Substitutions in a 92-residue minibinder for a Lacinutrix DUF4352 protein

The target is a DUF4352 domain-containing protein from Lacinutrix, shown here as a sequence that may be only one domain of it.

Target sequence: MKKLAILLFFITASVMAQKKEKIDRDQLYSYSENLEFTIYKIGRTRMTNRGNVNYVAEKGKRFISMMFQFKNNSSEKQIIDFANIQLVDKDQNLIKIDMVVKALKLTSKLNRYEQSLKGNKKRIFAVEFEIPIDKKEKISALKVKGKIIELVYK

Starting binder sequence: DDDDAEELNRLEKQLKKQLAELQKRNNAKSGSVTVKEVKNGKPGTSRYESDVDMSDILRNAFFGASMDFVEDFTILFLQQALKAVQLAKKQQ

Backbone model:
Amino acid sequence: MKKLAILLFFITASVMAQKKEKIDRDQLYSYSENLEFTIYKIGRTRMTNRGNVNYVAEKGKRFISMMFQFKNNSSEKQIIDFANIQLVDKDQNLIKIDMVVKALKLTSKLNRYEQSLKGNKKRIFAVEFEIPIDKKEKISALKVKGKIIELVYK
Amino acid sequence: DDDDAEELNRLEKQLKKQLAELQKRNNAKSGSVTVKEVKNGKPGTSRYESDVDMSDILRNAFFGASMDFVEDFTILFLQQALKAVQLAKKQQ
Repeated sequence: MKKLAILLFFITASVMAQKKEKIDRDQLYSYSENLEFTIYKIGRTRMTNRGNVNYVAEKGKRFISMMFQFKNNSSEKQIIDFANIQLVDKDQNLIKIDMVVKALKLTSKLNRYEQSLKGNKKRIFAVEFEIPIDKKEKISALKVKGKIIELVYK
Repeated sequence: DDDDAEELNRLEKQLKKQLAELQKRNNAKSGSVTVKEVKNGKPGTSRYESDVDMSDILRNAFFGASMDFVEDFTILFLQQALKAVQLAKKQQ
């Protein structure tokens, strides 16, 4: 076994102690009649970057990120507007997305909320929420096009 | 707490490692990057601005710049992010 695999085991064990519940990657959520999505990952970090500006969450808080996989079930191009997706915190405050990243493009329009998806295609989008939340808070819900959806964990 | 400080330590270590790897490959010059904490209207955060001009770097990377230019952009980004973490550690 390579030394890198042993190191990754120790890191993984520490992360598993903090996050015993994992988002259910197979759970489908509806964005619209023709657009469905799954959540591949929820991430937490103390720092986000916006060009030459760096934000550090105060003690006890973390910025939230998510990776969505959207699927267009129609033959027609569909539009995803990430301005219609907000994080719902424990106090029912809405936290908007302030950064959308697709396909690791360094020069993409990082703050463009409207994204197209060709008919019958799937695509991964990574998003970052603007305001940090309590580091111990379980992320329970999103508001999608005005409707509260409860996130499913394994 | 320890978790909060440890996360900043982890971020700093990661940034230093990535920066060292790129500078070894690229023999990159030590740059003078300045980072300052600035007034912040975003709740629950501290804001750190650098003097790195990201607009020209991003535009040149978009229009098919060489791999050397992409690596130089990455070094500048890592340098400014590292200094921001270091300031945040100092002020917590």

Every structure and every outcome below is computed rather than measured, so real binding could differ from what the models predict.

Would one anticipate the E49Y variant to bind the target less well than the parent sequence, which for now is the starting binder? Yes, much weaker binding is predicted, and the parent sequence stays as it is. Glu49 sits on the binder's second strand, where its side chain lies against the target's Val53. With Tyr49, the model no longer places the binder reliably, so there are no new contacts to compare. A plausible reason is size: a bulky aromatic ring may not fit where the slimmer Glu did.

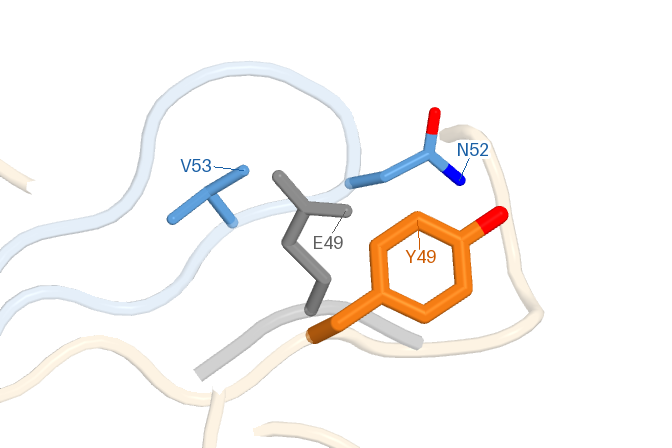
E49Y beside target residues Asn52 and Val53, with the old side chain in gray, the new one in orange and the target in blue. The close-ups each come from a single predicted structure, whose polar contacts are dashed; only those that persist from model to model count as bonds in the text.

If we introduce S46V, does binding go down? No, it is predicted to go up, and this design becomes the new parent sequence. Residue 46 is also on the second strand, and its backbone pairs with the backbone of the target's Val56 both before and after the substitution. The binder's Asn40 also comes to rest against the target's Tyr55. Since the pairing is unchanged, the gain may come from the side chain: Val is hydrophobic, like the target's Val56, while Ser is polar.

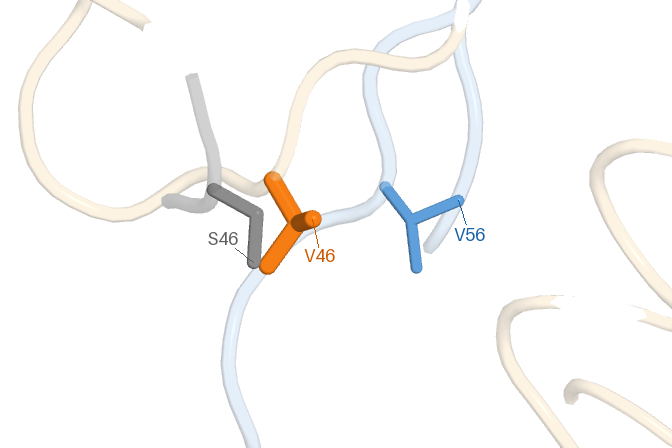
S46V beside target residue Val56.

What is the effect of R10F plus V46R on binding to the target? Negative, by prediction, so Val46 is kept. Arg10, on the first helix, lies against the target's Gln18, and Phe10 finds no lasting contact. Arg46 keeps the backbone pairing with the target's Val56, but Asn40 loses its contact with the target's Tyr55. Putting a charged chain where a hydrophobic one sat may be part of the cost, though the two substitutions came together and neither can be blamed alone.

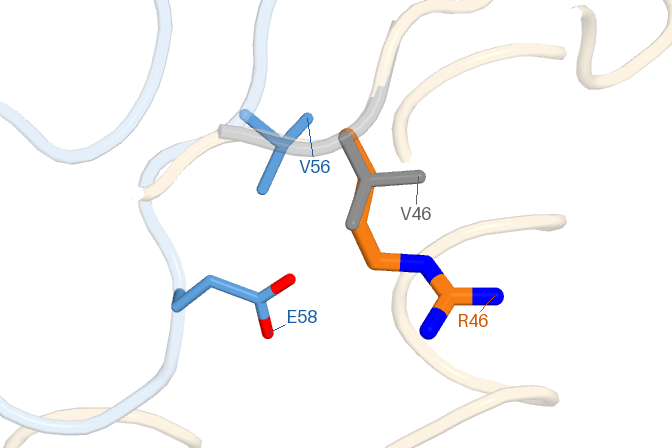
V46R beside target residues Val56 and Glu58.

Would you expect K42R together with F62E to help this binder engage the target? Yes, the pair is predicted to help, and both substitutions are carried forward. Lys42, in the loop before the second strand, touches the target's Tyr55 and Glu130 and forms a salt bridge with its Asp98. Arg42 keeps all of that, adds a salt bridge with Glu130 and reaches Ile131, despite sitting near the like-charged Arg50 of the target. Elsewhere, the binder's Ser50 side chain gains a hydrogen bond to the backbone of the target's Asn52, while Asn40 loses Tyr55. Residue 62 has no lasting target contact in either form. A positive charge between two acidic residues makes sense, but the pair was not tested separately.

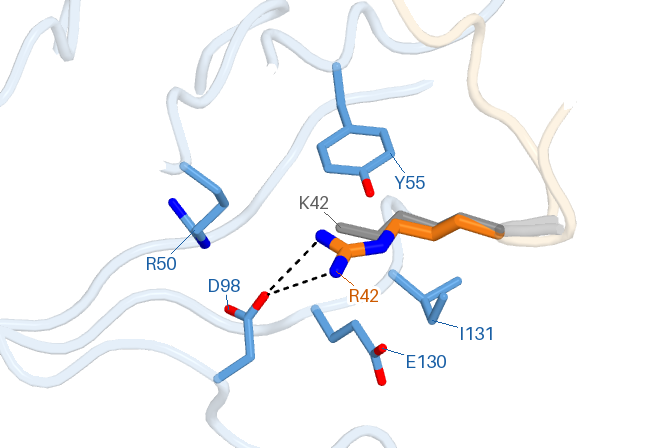
K42R beside target residues Arg50, Tyr55, Asp98, Glu130 and Ile131.

Does the binder bind the target better with L11G and R42N? No, worse, according to the prediction, and the parent sequence is unchanged. Leu11, on the first helix, makes only slight contact with the target's Ala13, Thr45, Arg46 and Met47, and Gly11 makes none that lasts. Asn42 merely brushes the target's Tyr55 and Glu130, and both salt bridges are gone. Asn carries no charge, so it cannot replace them; how much Gly11 adds to the loss is unclear.

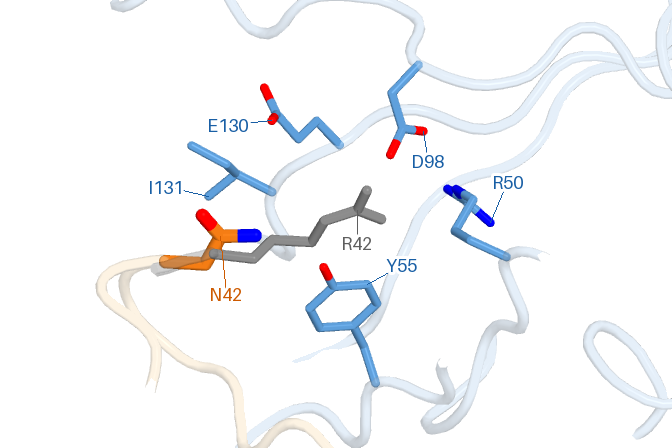
R42N beside target residues Arg50, Tyr55, Asp98, Glu130 and Ile131.

Would one anticipate the E7A variant to bind the target less well than the parent sequence? No, comparable binding is predicted, and Glu7 stays. Glu7, on the first helix, lies against the target's Arg46, and so does Ala7. Around it, the binder's first residues rearrange: Asp1 meets the target's Lys136, and Asp2 takes up backbone hydrogen bonds to Arg62 and Lys135 as Asp3 gives up its own to Arg62. Glu7 forms no salt bridge in the model, which may be why losing its charge costs little.

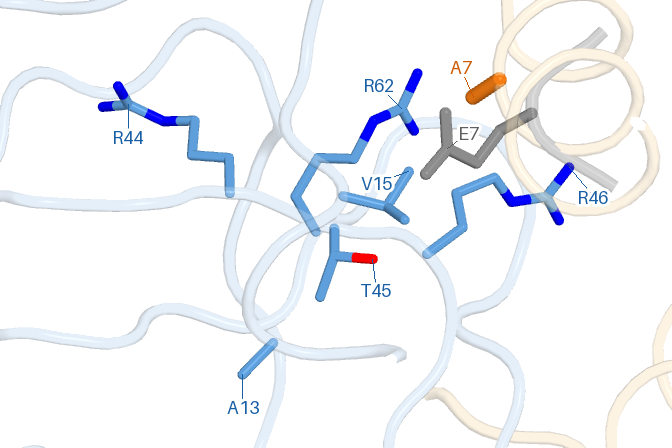
E7A beside target residues Ala13, Val15, Arg44, Thr45, Arg46 and Arg62.

So if we introduce Y48S, does binding go down? Yes, it is predicted to drop sharply, and Tyr48 is retained. Tyr48 sits mid-strand, where its backbone pairs with the target's Asn54 and its ring covers the target's Val56. With Ser48, the model finds no dependable placement for the binder. Ser is small and polar, so it probably cannot supply the contact that the large aromatic ring made.

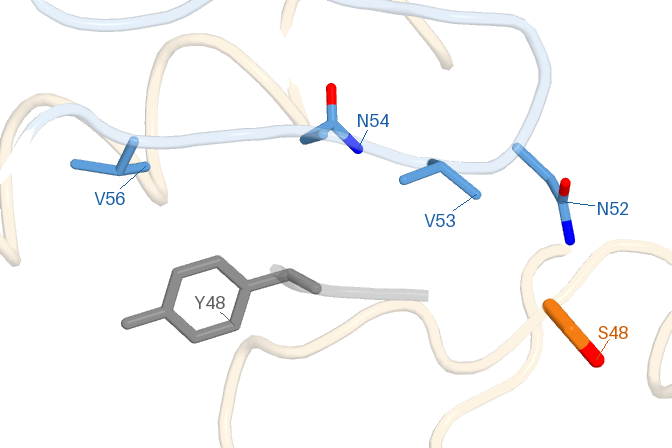
Y48S, laid onto the earlier design's pose, beside target residues Asn52, Val53, Asn54 and Val56.

What does D3V do to binding? Negative, the prediction says, so Asp3 remains. Asp3 lies at the start of the first helix, and its backbone forms a hydrogen bond to the target's Arg62. Val3 loses that bond and only skims Arg62 and Lys135, even as the binder's Ile57 picks up a contact with the target's Leu4. Both nearby target residues are positively charged, so swapping an acid for a neutral side chain likely removes a favorable attraction.

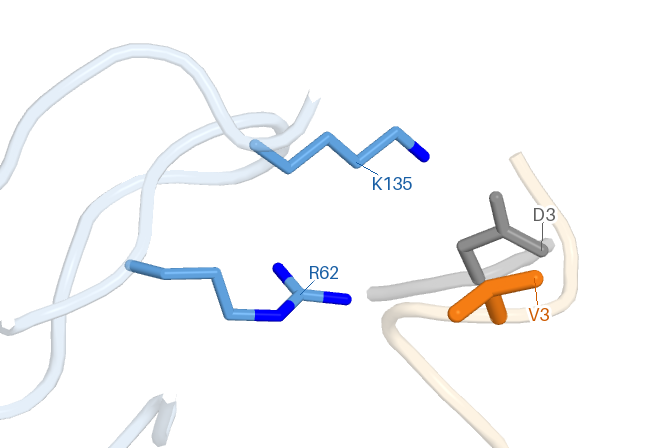
D3V beside target residues Arg62 and Lys135.

Would you expect A61Q to help this binder engage the target? No, engagement is predicted to be essentially unaffected, and Ala61 is kept. Residue 61 is on the second helix and has no lasting contact with the target as either Ala or Gln. The simplest reading is that this position lies outside the working interface.

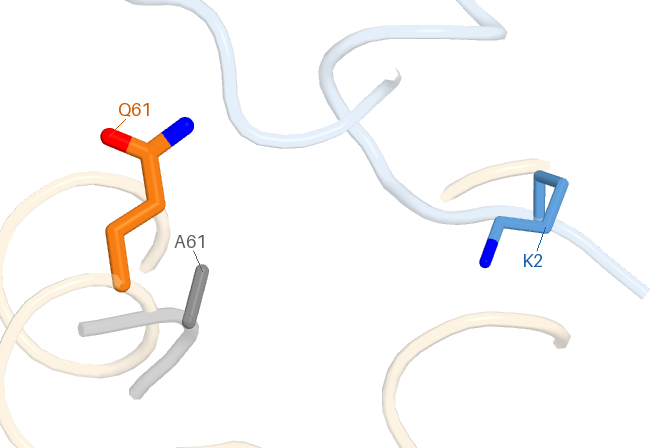
A61Q beside target residue Lys2.

Does the binder bind the target better with V46T and S50H? No, far worse in the prediction, and the parent sequence holds. Both residues are on the second strand. Val46 pairs with the target's Val56 through its backbone, and Ser50 bonds to the target's Asn52 through both backbone and side chain. With the two substitutions together, the model gives no reliable placement. His is much larger than Ser and may crowd the strand's end, but the share owed to Thr46 is unknown.

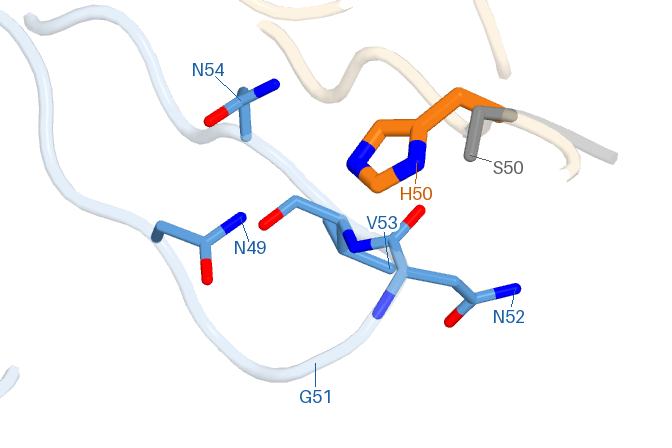
S50H beside target residues Asn49, Gly51, Asn52, Val53 and Asn54.

Would one anticipate the L58F variant to bind less well than the parent sequence? No, about equal binding is predicted, and Leu58 stays. This second-helix residue only grazes the target's Leu106, and Phe58 does no more. The binder's Arg47 loses a hydrogen bond to the target's Tyr55, with no visible penalty. A larger hydrophobic side chain probably gains little where there is so little target surface to cover.

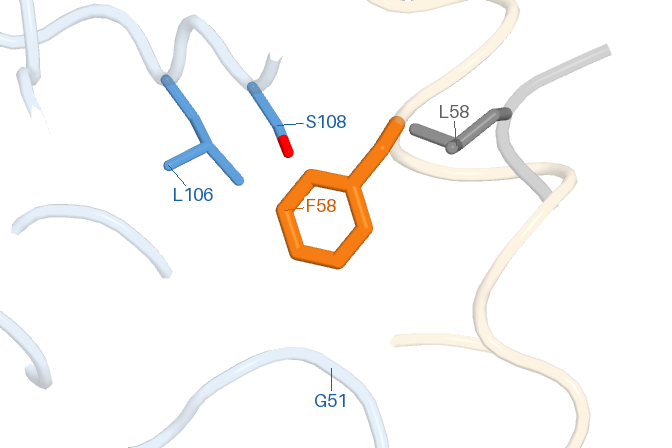
L58F, with the old binder laid onto the new pose, beside target residues Gly51, Leu106 and Ser108.

If we introduce Q80S and A81E, does binding go down? Yes, a drop is predicted, and neither substitution is kept. On the third helix, the Gln80 side chain bonds to the backbone of the target's Gly51 and to Asn54, and lies against Asn52; Ser80 only just reaches Asn54. Glu81 rests against the target's Met47, which Ala81 touched lightly. Asp53 and Met54 gain contacts around Gly51 and Asn52, while Asp4 loses Arg46, Arg42 loses Ile131 and Met54 loses its packing against Asn52. Ser is probably too short to do Gln80's work, although Glu81 could also contribute.

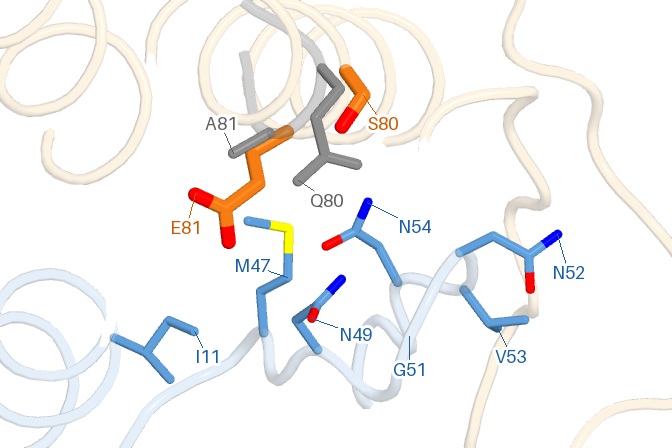
Q80S and A81E beside target residues Ile11, Met47, Asn49, Gly51, Asn52, Val53 and Asn54.

What is the effect of E7Q with Q80N on binding to the target? Negative, and strongly so in the prediction, which leaves the parent sequence in place. Gln7 still lies against the target's Arg46, as Glu7 did. Asn80 has only faint contact with the target's Gly51, Asn52 and Asn54, and the binder's Ser50 loses its side-chain bond to Asn52. Asn has the same amide group as Gln on a shorter chain, so reach may matter here; the pairing with E7Q leaves some doubt.

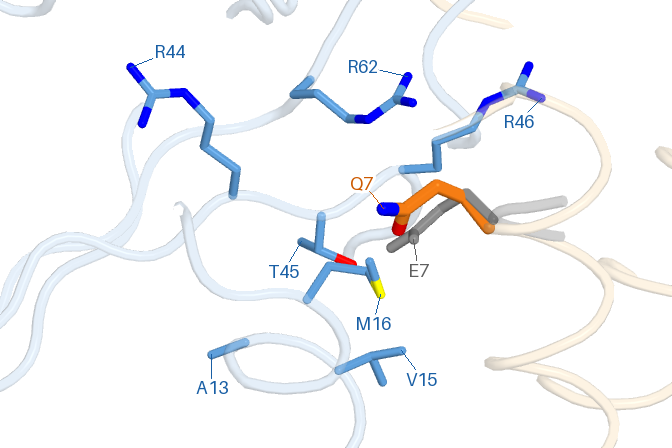
E7Q beside target residues Ala13, Val15, Met16, Arg44, Thr45, Arg46 and Arg62.

Would you expect S50G and A84I to help this binder engage the target? No, they are predicted to hinder it badly, and both are dropped. Gly50 keeps the backbone bonds to the target's Asn52 but has no side chain to make the third. On the third helix, Ile84 touches the target's Met47 as well as Asn54, which Ala84 already met. Yet the whole binder shifts, and contacts from Asp3 to Arg62, Arg42 to Ile131 and Met54 to Gly51 disappear. The extra bulk of Ile may push the helix away, but the two changes cannot be separated.

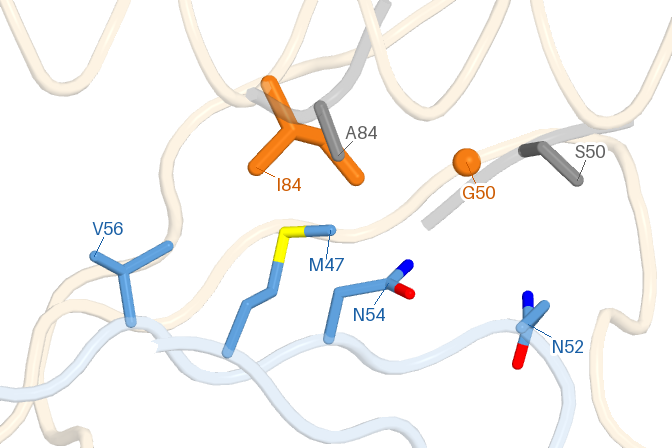
S50G and A84I beside target residues Met47, Asn52, Asn54 and Val56.

Does the binder bind the target better with V52Q? No, worse, the prediction says, and Val52 is kept. This loop residue follows the second strand and makes only light contact with the target's Asn52, as does Gln52. The losses appear elsewhere: Asp4 leaves Arg46, Arg42 leaves Ile131, and Ser50's side chain drops its bond to Asn52. The local contacts do not explain the result.

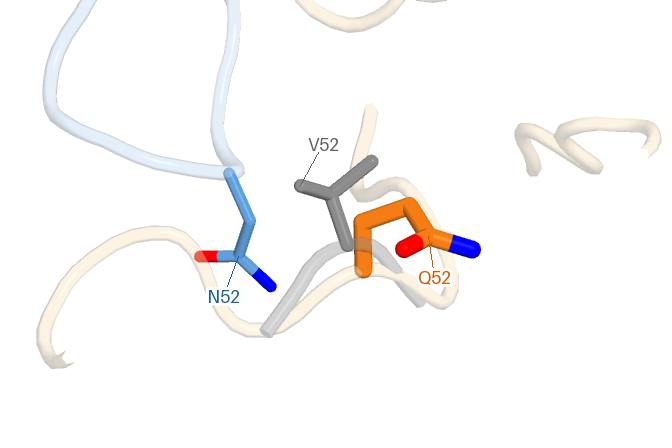
V52Q beside target residue Asn52.

Would one anticipate the A81M variant to bind the target less well than the parent sequence? No; better binding is predicted, and Met81 enters the parent sequence. Ala81, on the third helix, makes only slight contact with the target's Met47, Asn49 and Asn54. Met81 lies firmly against Ile11, Met47 and Asn49. The binder's Leu11 also settles on the target's Val15, and Ile57 on Leu4. A longer hydrophobic side chain likely covers greasy surface that Ala could not reach.

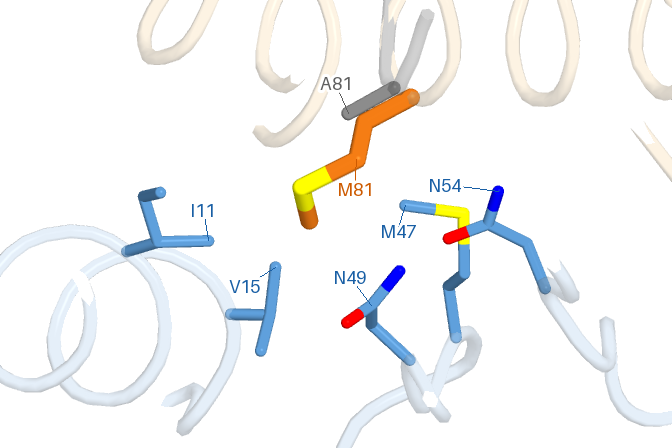
A81M beside target residues Ile11, Val15, Met47, Asn49 and Asn54.

And if we introduce A65L and Q92E, does binding go down? No, it is predicted to hold steady, so the parent sequence is unchanged. Leu65, in a loop, has no lasting target contact, and neither did Ala65. At the binder's last residue, Glu92 stays against the target's Lys59 and adds a salt bridge with Arg46. Arg10's side chain gains a bond to the backbone of Ala17, while Met81 loses Ile11. The new charge pairing may be offset by that loss.

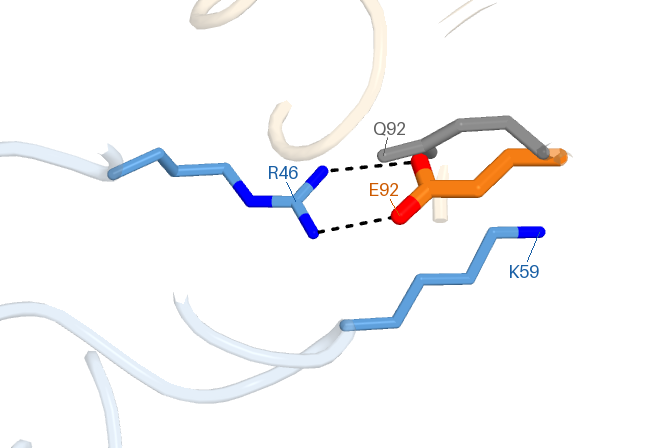
Q92E beside target residues Arg46 and Lys59.

What is the effect of L58V on binding? Neutral, as predicted, and Leu58 stays. Neither Leu58 nor Val58 has a lasting contact with the target in this comparison. That fits a position with little direct role in the interface.

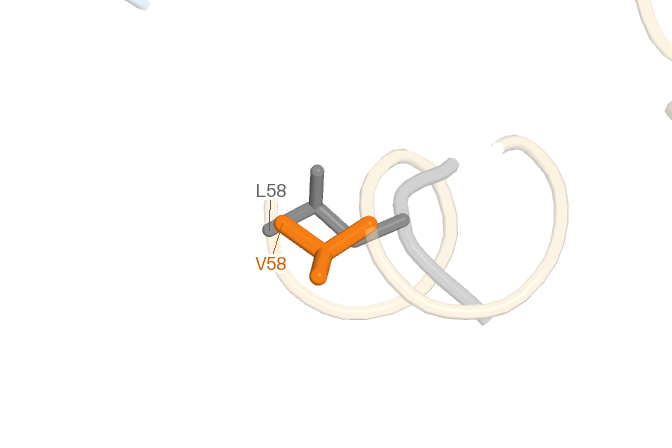
L58V, with no target residue close enough to be drawn.

The best design overall is therefore the parent sequence carrying S46V, K42R, F62E and A81M, and it is predicted to bind far better than the starting binder.

Final binder sequence: DDDDAEELNRLEKQLKKQLAELQKRNNAKSGSVTVKEVKNGRPGTVRYESDVDMSDILRNAEFGASMDFVEDFTILFLQQMLKAVQLAKKQQ

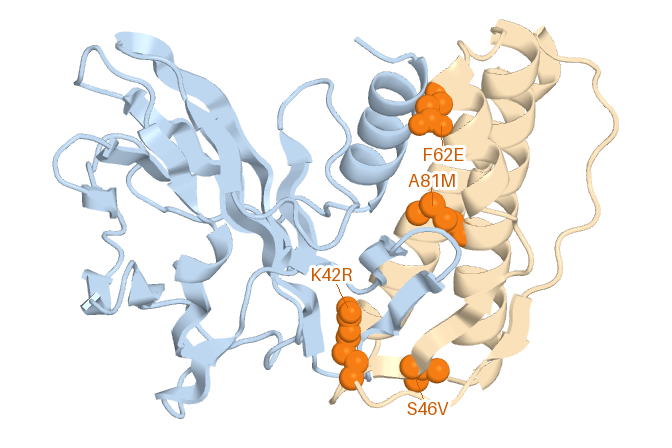
The whole final complex, with the target in pale blue, the binder in pale orange and the side chains that differ from the start as orange spheres.

What does this target want from a binder? The predictions favor a strand, binder residues 44 to 50, whose backbone pairs with target residues 52 to 58. Within it, they favor hydrophobic Val at 46 over Ser, and aromatic Tyr at 48, where Ser fails badly. Glu at 49 is preferred to bulky Tyr. Small, polar Ser looks best at 50, though His and Gly were each tried alongside another change.

Around the strand, charge and reach matter. A positive residue at 42, ideally Arg, suits the target's Asp98 and Glu130, although its gain came with F62E. Asp at 3 suits the positive patch of Arg62 and Lys135, where Val is predicted to be worse. On the third helix, Gln at 80 seems to have the right length, with shorter Ser and Asn both losing contacts in paired tests. Position 81 wants a long hydrophobic side chain such as Met to cover the target's Ile11 and Met47. Ala at 84 may be safer than bulky Ile, which was tested only together with S50G.

Positions 58 and 61 tolerate the changes tried, and position 7 accepts Ala, so they offer little leverage. The main things to avoid are bulk at 49, loss of the ring at 48, and loss of charge at 3 and probably at 42.